Scientist: The target is an SCP2 sterol-binding domain-containing protein from Mycobacterium sp., possibly just one domain of it: MEKEKYHATIAAVFARSVDKPQMRGLDGTNKTMAFGTIDYPDIAWHIDVSGRAKFVEGEPDSAPVVTATALSDDWVKLFAGKLSATQALMRRKLKVKGSVVALTALPVEIMTRSYEEAIDAGEVTV

The starting binder is a nanobody: QVQLVESGGGLVQAGDSLRVSCAGSGFTGGVLVMGWFRQAPGKEREFVASIDWRGSTDYADSVRGRFTISRDNAESMMYLQMNSLKPEDTAVYYCAALVLETDPDGSPYLVQYWGQGTQVTVSS

The predicted pose of the binder on its target:
Amino acid sequence: MEKEKYHATIAAVFARSVDKPQMRGLDGTNKTMAFGTIDYPDIAWHIDVSGRAKFVEGEPDSAPVVTATALSDDWVKLFAGKLSATQALMRRKLKVKGSVVALTALPVEIMTRSYEEAIDAGEVTV
Amino acid sequence: QVQLVESGGGLVQAGDSLRVSCAGSGFTGGVLVMGWFRQAPGKEREFVASIDWRGSTDYADSVRGRFTISRDNAESMMYLQMNSLKPEDTAVYYCAALVLETDPDGSPYLVQYWGQGTQVTVSS
């Protein structure tokens, strides 16, 4: 699976997810969440919540409250509902640094819905 | 000190059922997930089943429909009912717990505890 295809697919899911109504509870909290891939360490994203939640390419300017990393294929499995977050944590497929409690506030259901929407829009290349 | 102690392993015939148990004690943090892993000789340890604090379960594809994970009202006991056992299920079965703990600074972190394992052998 090619780096650009994984990057585009994962970014599409996060970008769609930050616009969902369920994300408004994070607006203005300053609880920045960072994300990365294990197989492509130069790829980084974050969700900036200093105002309305925004999906941003690259590393955050200030320390995030939590950083989550996984293999790019495991991100896709998580989004597709083929790998649960709990299984991923117990198997060390999802690595978390910082406040894991903050990460549990993300509605996993909206990520799966965003993935389905991205498929329907022809945005998923993996 | 957190301790996880497995019991109930043994030697059975293919097609038989067996129930293994895990007793947990000494937890100082919130137990988010408990689960079972297994390791056959010469192979890596693999996930079998998990149950989270809400009671939601997850299973490896190789055991789905044959194995059932459960917990009792004590929340410190976990069980794995293994039906229709195959020789391929032969392994040491390990109980595991994923716990949210607090370091001396008050910061939360995740830690995973393991039991010592119980041997399950399925003869053909």

Where do they meet?

Colleague: The target's site includes helical residues T86, Q87, L89, M90, R91, V100, V101 and T104, strand residues V96 and K97, and loop residues S84, R92, G98 and S99. Every structure and binding outcome here is a model's prediction, not a measurement.

The nanobody is numbered sequentially, without an antibody scheme. Its V33, F37 and L98 gather around target M90, F47 lies against target Q87 and R91, and L110 meets target V100. Its D58 and Q112 supply hydrogen bonds.

Scientist: With that design as the incumbent, what do the binder mutations D58V and Q112L do?

Colleague: D58, in CDR2, hydrogen-bonds to target S84 and Q87. Q112, in CDR3, rests against target M90 and bonds to its backbone. The pair is predicted to be very harmful, and the model cannot place the mutant reliably. Neither new side chain can form hydrogen bonds, a likely cause, though their effects cannot be separated.

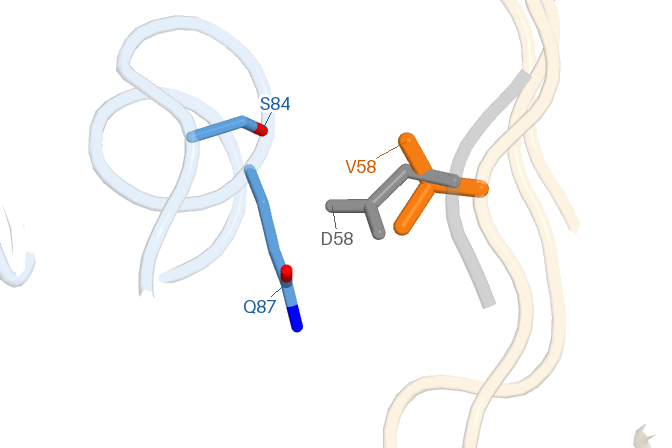
D58V is shown near target S84 and Q87, with the old side chain gray, the new one orange and target residues blue. Throughout, dashed lines are the polar contacts of just the one model drawn; the text goes by what most predictions agree on, which may be fewer bonds.

Scientist: What about L98Y, L100I and L110M, all in CDR3?

Colleague: L98 contacts target L89 and M90, L100 grazes target V100 and V101, and L110 leans on V100. Predicted affinity is lower, so the starting design stays.

The pose shifts. Y98 keeps only M90, I100 meets V101, and M110 spans L89 and V100. Binder F47 and S50 gain M90, and D52 bonds to target T86, but F37 loses target R91, F47 loses Q87, and D58 loses its bond to S84. The new contacts apparently fail to repay those losses.

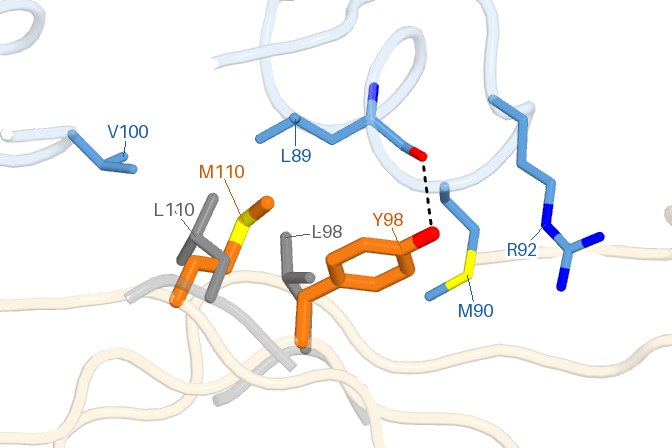
L98Y and L110M are shown with target L89, M90, R92 and V100.

Scientist: And V33I with D52T and L100M?

Colleague: V33, in CDR1, sits against target T86 and M90. D52, in CDR2, only brushes T86, and L100 is marginal too. This mutant is more likely to bind, by the model, and becomes the incumbent.

I33 keeps T86 and M90 and also reaches target L89. T52 remains peripheral, M100 has no lasting contact, and Q112 keeps its bond to M90 but loses its packing there. Isoleucine's extra carbon may fill the hydrophobic patch better, but no one mutation can take the credit.

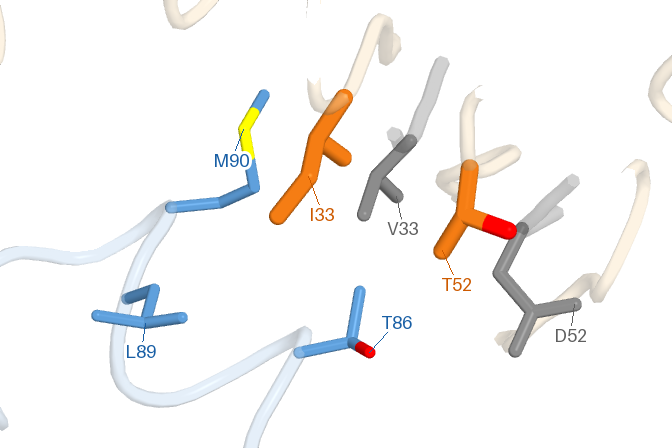
V33I and D52T are shown with target T86, L89 and M90.

Scientist: On that background, how do S50T and L110F fare?

Colleague: S50, in CDR2, lightly touches target T86 and M90, while L110 contacts target V100. Predicted affinity is much lower, and neither is kept. T50 bonds to T86 and presses on M90, and F110 reaches target V96 as well as V100. Those added contacts do not explain the drop, though crowding is possible.

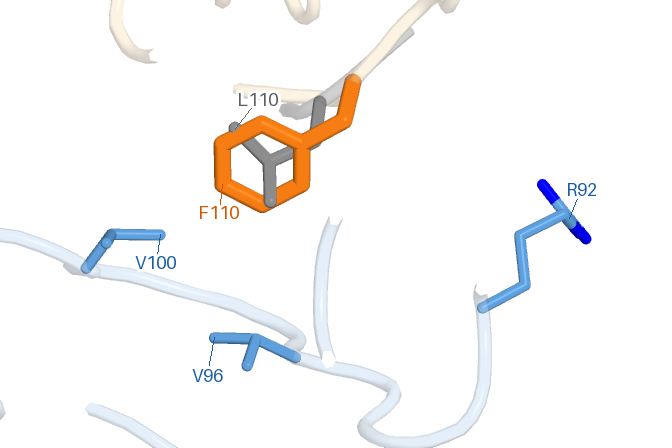
L110F is shown with target R92, V96 and V100.

Scientist: What does A96F do alone?

Colleague: A96, in CDR3, just reaches target M90. The mutation is predicted to impair binding severely. No dependable pose emerges, perhaps because there is no room for a ring where the methyl group sat.

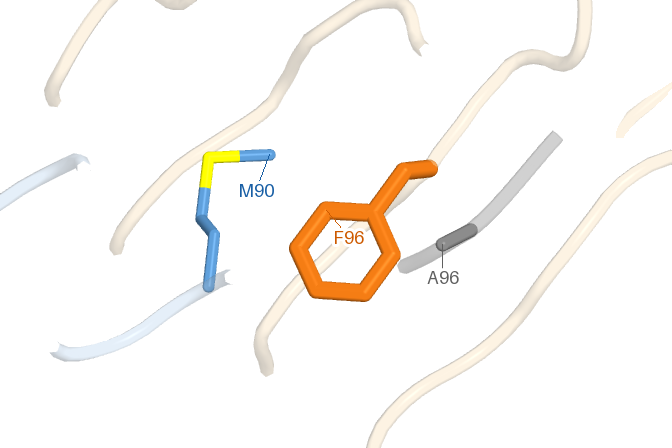
A96F is shown with target M90.

Scientist: Suppose we combine I33V, D58E and L98Y.

Colleague: I33 touches target T86, L89 and M90, D58 bonds to S84 and Q87, and L98 now rests on L89. The model finds this mutant far less likely to bind and gives it no convincing placement. Glutamate keeps the charge but may overshoot its partners, while valine trims the hydrophobic contact and tyrosine adds bulk. Any of these could contribute.

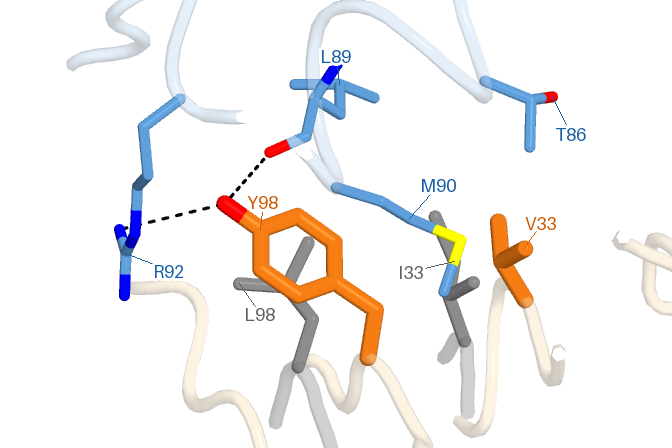
I33V and L98Y are shown with target T86, L89, M90 and R92.

Scientist: What happens with P108V?

Colleague: P108, in CDR3, skims target G98 and S99. The mutation is predicted to be harmless, with no clear gain, so the incumbent stays. V108 lies against G98 and forms a backbone-to-backbone hydrogen bond with it. Replacing proline frees a backbone NH, which may permit that bond, but also gives up rigidity.

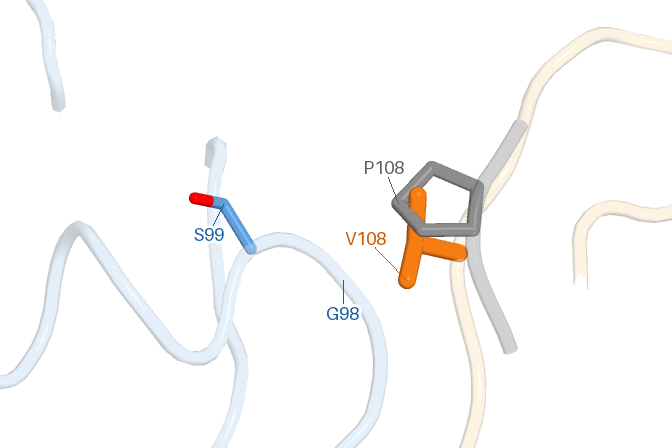
P108V is shown with target G98 and S99.

Scientist: And I33E together with D58Y?

Colleague: I33 sits on target T86, L89 and M90, and D58 bonds to S84 and Q87. Predicted affinity falls sharply, and the pose is uncertain. Burying a charge against leucine and methionine is probably costly, and tyrosine is unlikely to reproduce aspartate's compact bonding geometry.

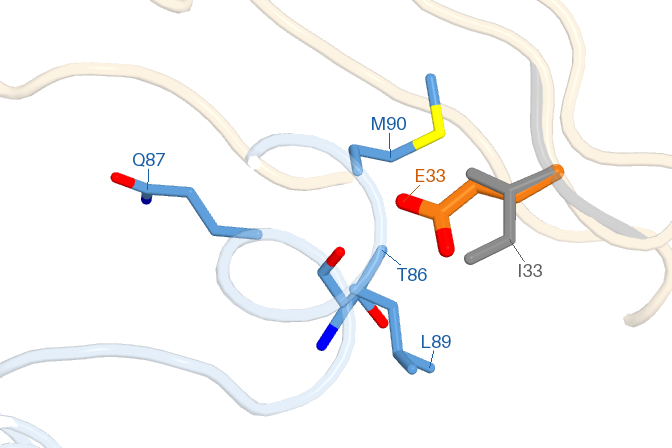
I33E is shown with target T86, Q87, L89 and M90, with the mutant laid onto the earlier design's pose.

Scientist: How about I33F and L98I?

Colleague: Both old residues touch target L89, and I33 also meets T86 and M90. The pair is predicted to be very harmful, leaving no trustworthy complex. Both positions remain hydrophobic, which suggests that size or branching matters at one or both.

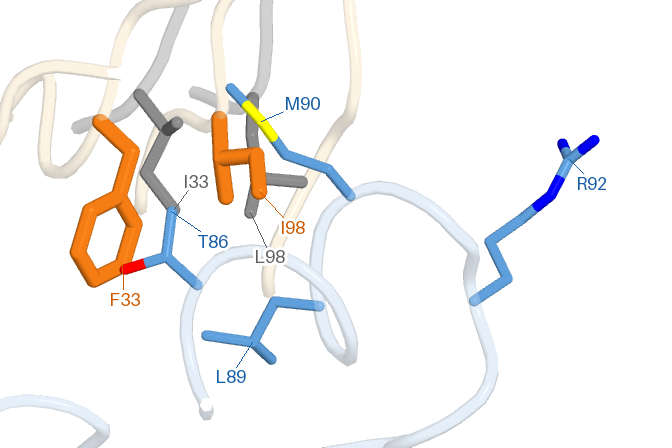
I33F and L98I are shown with target T86, L89, M90 and R92.

Scientist: What comes of T52I, D58L and L98R?

Colleague: T52 grazes target T86, D58 bonds to S84 and Q87, and L98 contacts L89. Binding is predicted to be greatly impaired, and the model settles on no clear arrangement. Leucine cannot make aspartate's bonds, and arginine brings a charge to a hydrophobic spot near target R92. Either could be responsible, and the part played by T52I is unknown.

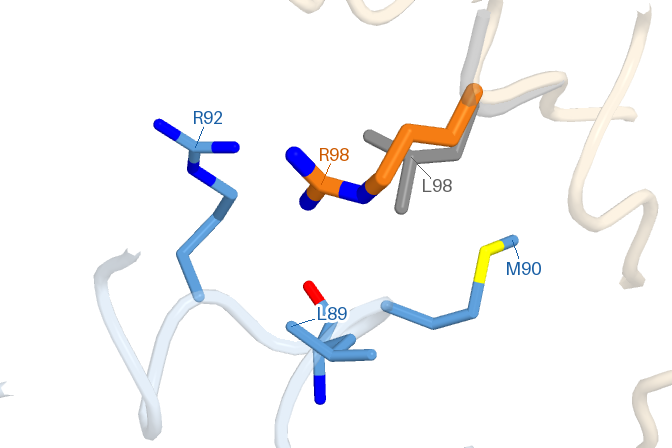
L98R is shown with target L89, M90 and R92, with the mutant laid onto the earlier design's pose.

Scientist: What about R54G with Q112D?

Colleague: R54, in CDR2, has no consistent target contact, while Q112 bonds to the backbone of target M90. Predicted affinity is far lower, with no reliable pose. Aspartate is shorter than glutamine and lacks its amide donor, so it may lose that bond, as leucine presumably does. Glycine could also loosen CDR2.

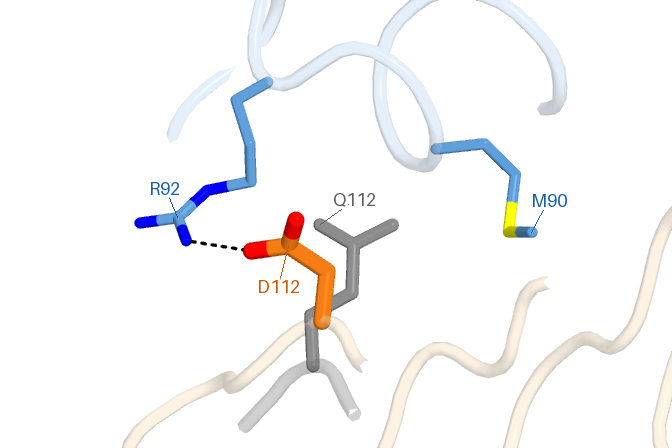
Q112D is shown with target M90 and R92.

Scientist: And P108I?

Colleague: The proline has only glancing contact with target G98 and S99. Predicted affinity is about unchanged, so the mutation is not adopted here. Like valine, I108 nestles against G98 and bonds to it through the backbone, again without an evident net benefit.

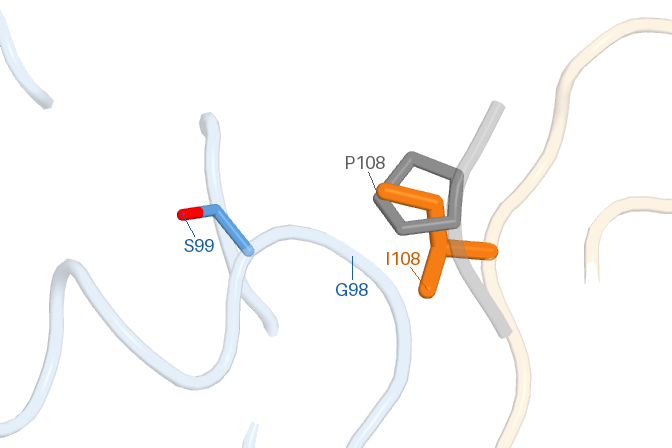
P108I is shown with target G98 and S99.

Scientist: What does I33F do by itself?

Colleague: It replaces the isoleucine against target T86, L89 and M90, and is predicted to be severely harmful. The model cannot position the binder with confidence. So I33F needs no help from L98I to do damage, probably because the ring is too large for a space that accepts valine or isoleucine.

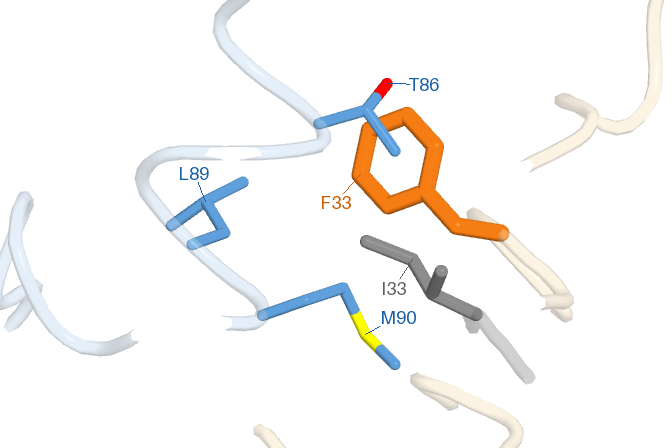
I33F is shown with target T86, L89 and M90.

Scientist: And L98W by itself?

Colleague: L98 rests on target L89. With tryptophan, the nanobody is much less likely to bind, by the model, and its placement is unresolved. Excess bulk is a plausible reason. The tyrosine, isoleucine and arginine mutants also fit a preference for leucine's shape, though each carries other mutations.

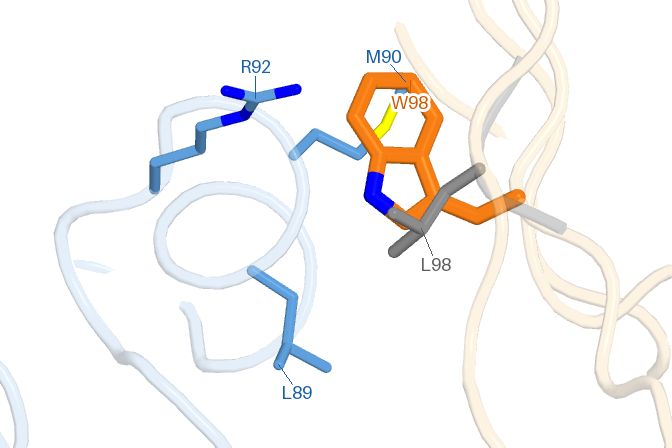
L98W is shown with target L89, M90 and R92.

Scientist: How does L110F fare alone?

Colleague: L110 lies against target V100. Predicted affinity drops steeply, and no credible pose remains. The rigid ring may fit poorly here. This mutation could account for the earlier result with S50T, leaving threonine's own effect open.

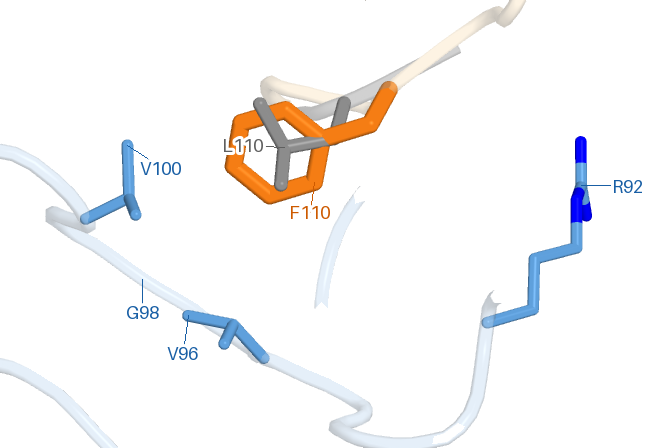
L110F is shown with target R92, V96, G98 and V100.

Scientist: What about S50G?

Colleague: S50 makes only faint contact with target T86 and M90. The mutation is predicted to improve binding, and it joins the incumbent. G50 itself merely brushes T86, but binder F47 now reaches M90 and D58 settles against T86. Removing the side chain seems to let neighbouring residues approach the target more closely.

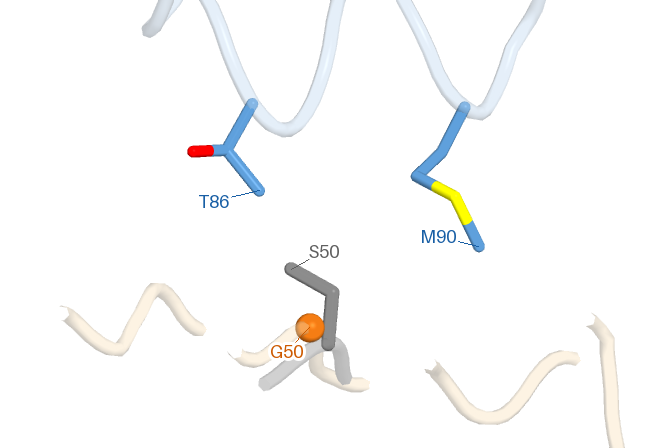
S50G is shown with target T86 and M90.

Scientist: With G50 in place, what do L32N and P108I do?

Colleague: In this incumbent, L32 in CDR1 contacts target V100, and P108 rests on target G98. The pair is predicted to be helpful, and both are carried forward.

N32 has no persistent target contact, while I108 keeps G98 and adds the backbone bond. Binder V31 gains target V101, W53 gains V100, and D58 packs against S84, although I33 and D58 both lose T86. Since P108I was neutral earlier, the gain might come from L32N letting nearby residues resettle, or from the combination with G50. No mutant separates these possibilities.

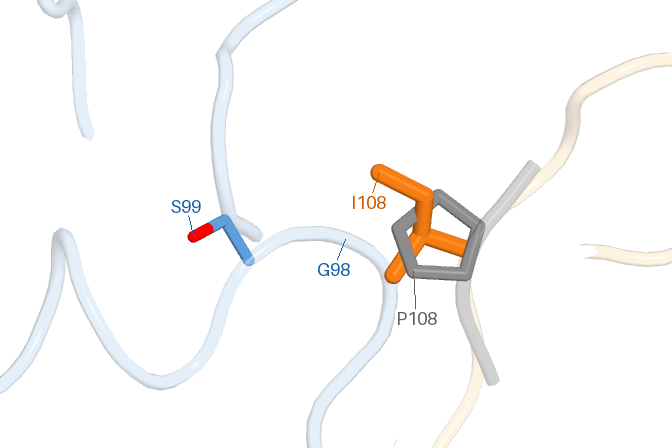
P108I is shown with target G98 and S99.

Scientist: And D58L on that design?

Colleague: D58 bonds to target S84 and Q87 and also packs against S84. The mutation is predicted to impair binding greatly and is not kept. The nanobody adopts a different pose, in which L58 has no stable contact. Leucine is roughly aspartate's shape but nonpolar, so the hydrogen bonds probably help fix the binder's orientation.

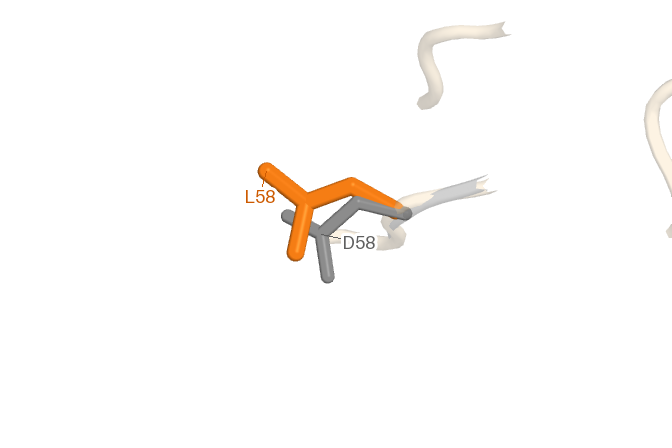
D58L is shown with the old binder laid onto the new pose, where no target residue is close enough to be drawn.

Scientist: Which design is best overall?

Colleague: The one carrying L32N, V33I, S50G, D52T, L100M and P108I. Its predicted affinity is far higher than the starting design's, and its interface is modelled with confidence: QVQLVESGGGLVQAGDSLRVSCAGSGFTGGVNIMGWFRQAPGKEREFVAGITWRGSTDYADSVRGRFTISRDNAESMMYLQMNSLKPEDTAVYYCAALVMETDPDGSIYLVQYWGQGTQVTVSS

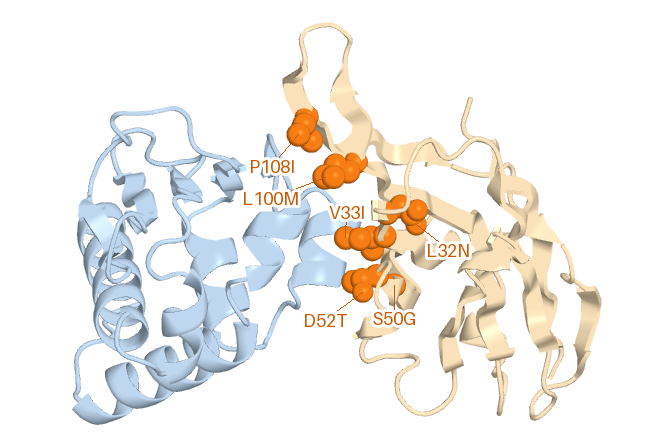
The whole final complex is shown with the target pale blue, the binder pale orange and side chains that differ from the start as orange spheres.

Scientist: So what does this target want from a binder?

Colleague: The predictions favor a closely fitted hydrophobic surface around target L89 and M90. Binder I33 touches both, L98 meets L89 and R92, and framework F37 and F47, never varied, cover M90 and R91. Glycine at binder position 50 and alanine at 96 appear to leave the necessary room.

They also favor polar anchors: binder D58 for target S84 and Q87 and, less certainly, Q112 for the M90 backbone. Every mutant replacing either fares far worse, but only D58 is changed alone.

Along target V96 to T104, the favored contacts are mostly nonpolar, from binder V31, W53, M100, I108 and L110. The backbone bond from position 108 to target G98 brings no clear gain by itself.

The predictions argue against aromatic rings at binder positions 33, 96, 98 and 110, against losing the polar anchors and, from combined mutations only, against charges at 33 or 98. They favor medium-sized aliphatic side chains at 33, 98 and 110, with small residues at 50 and 96.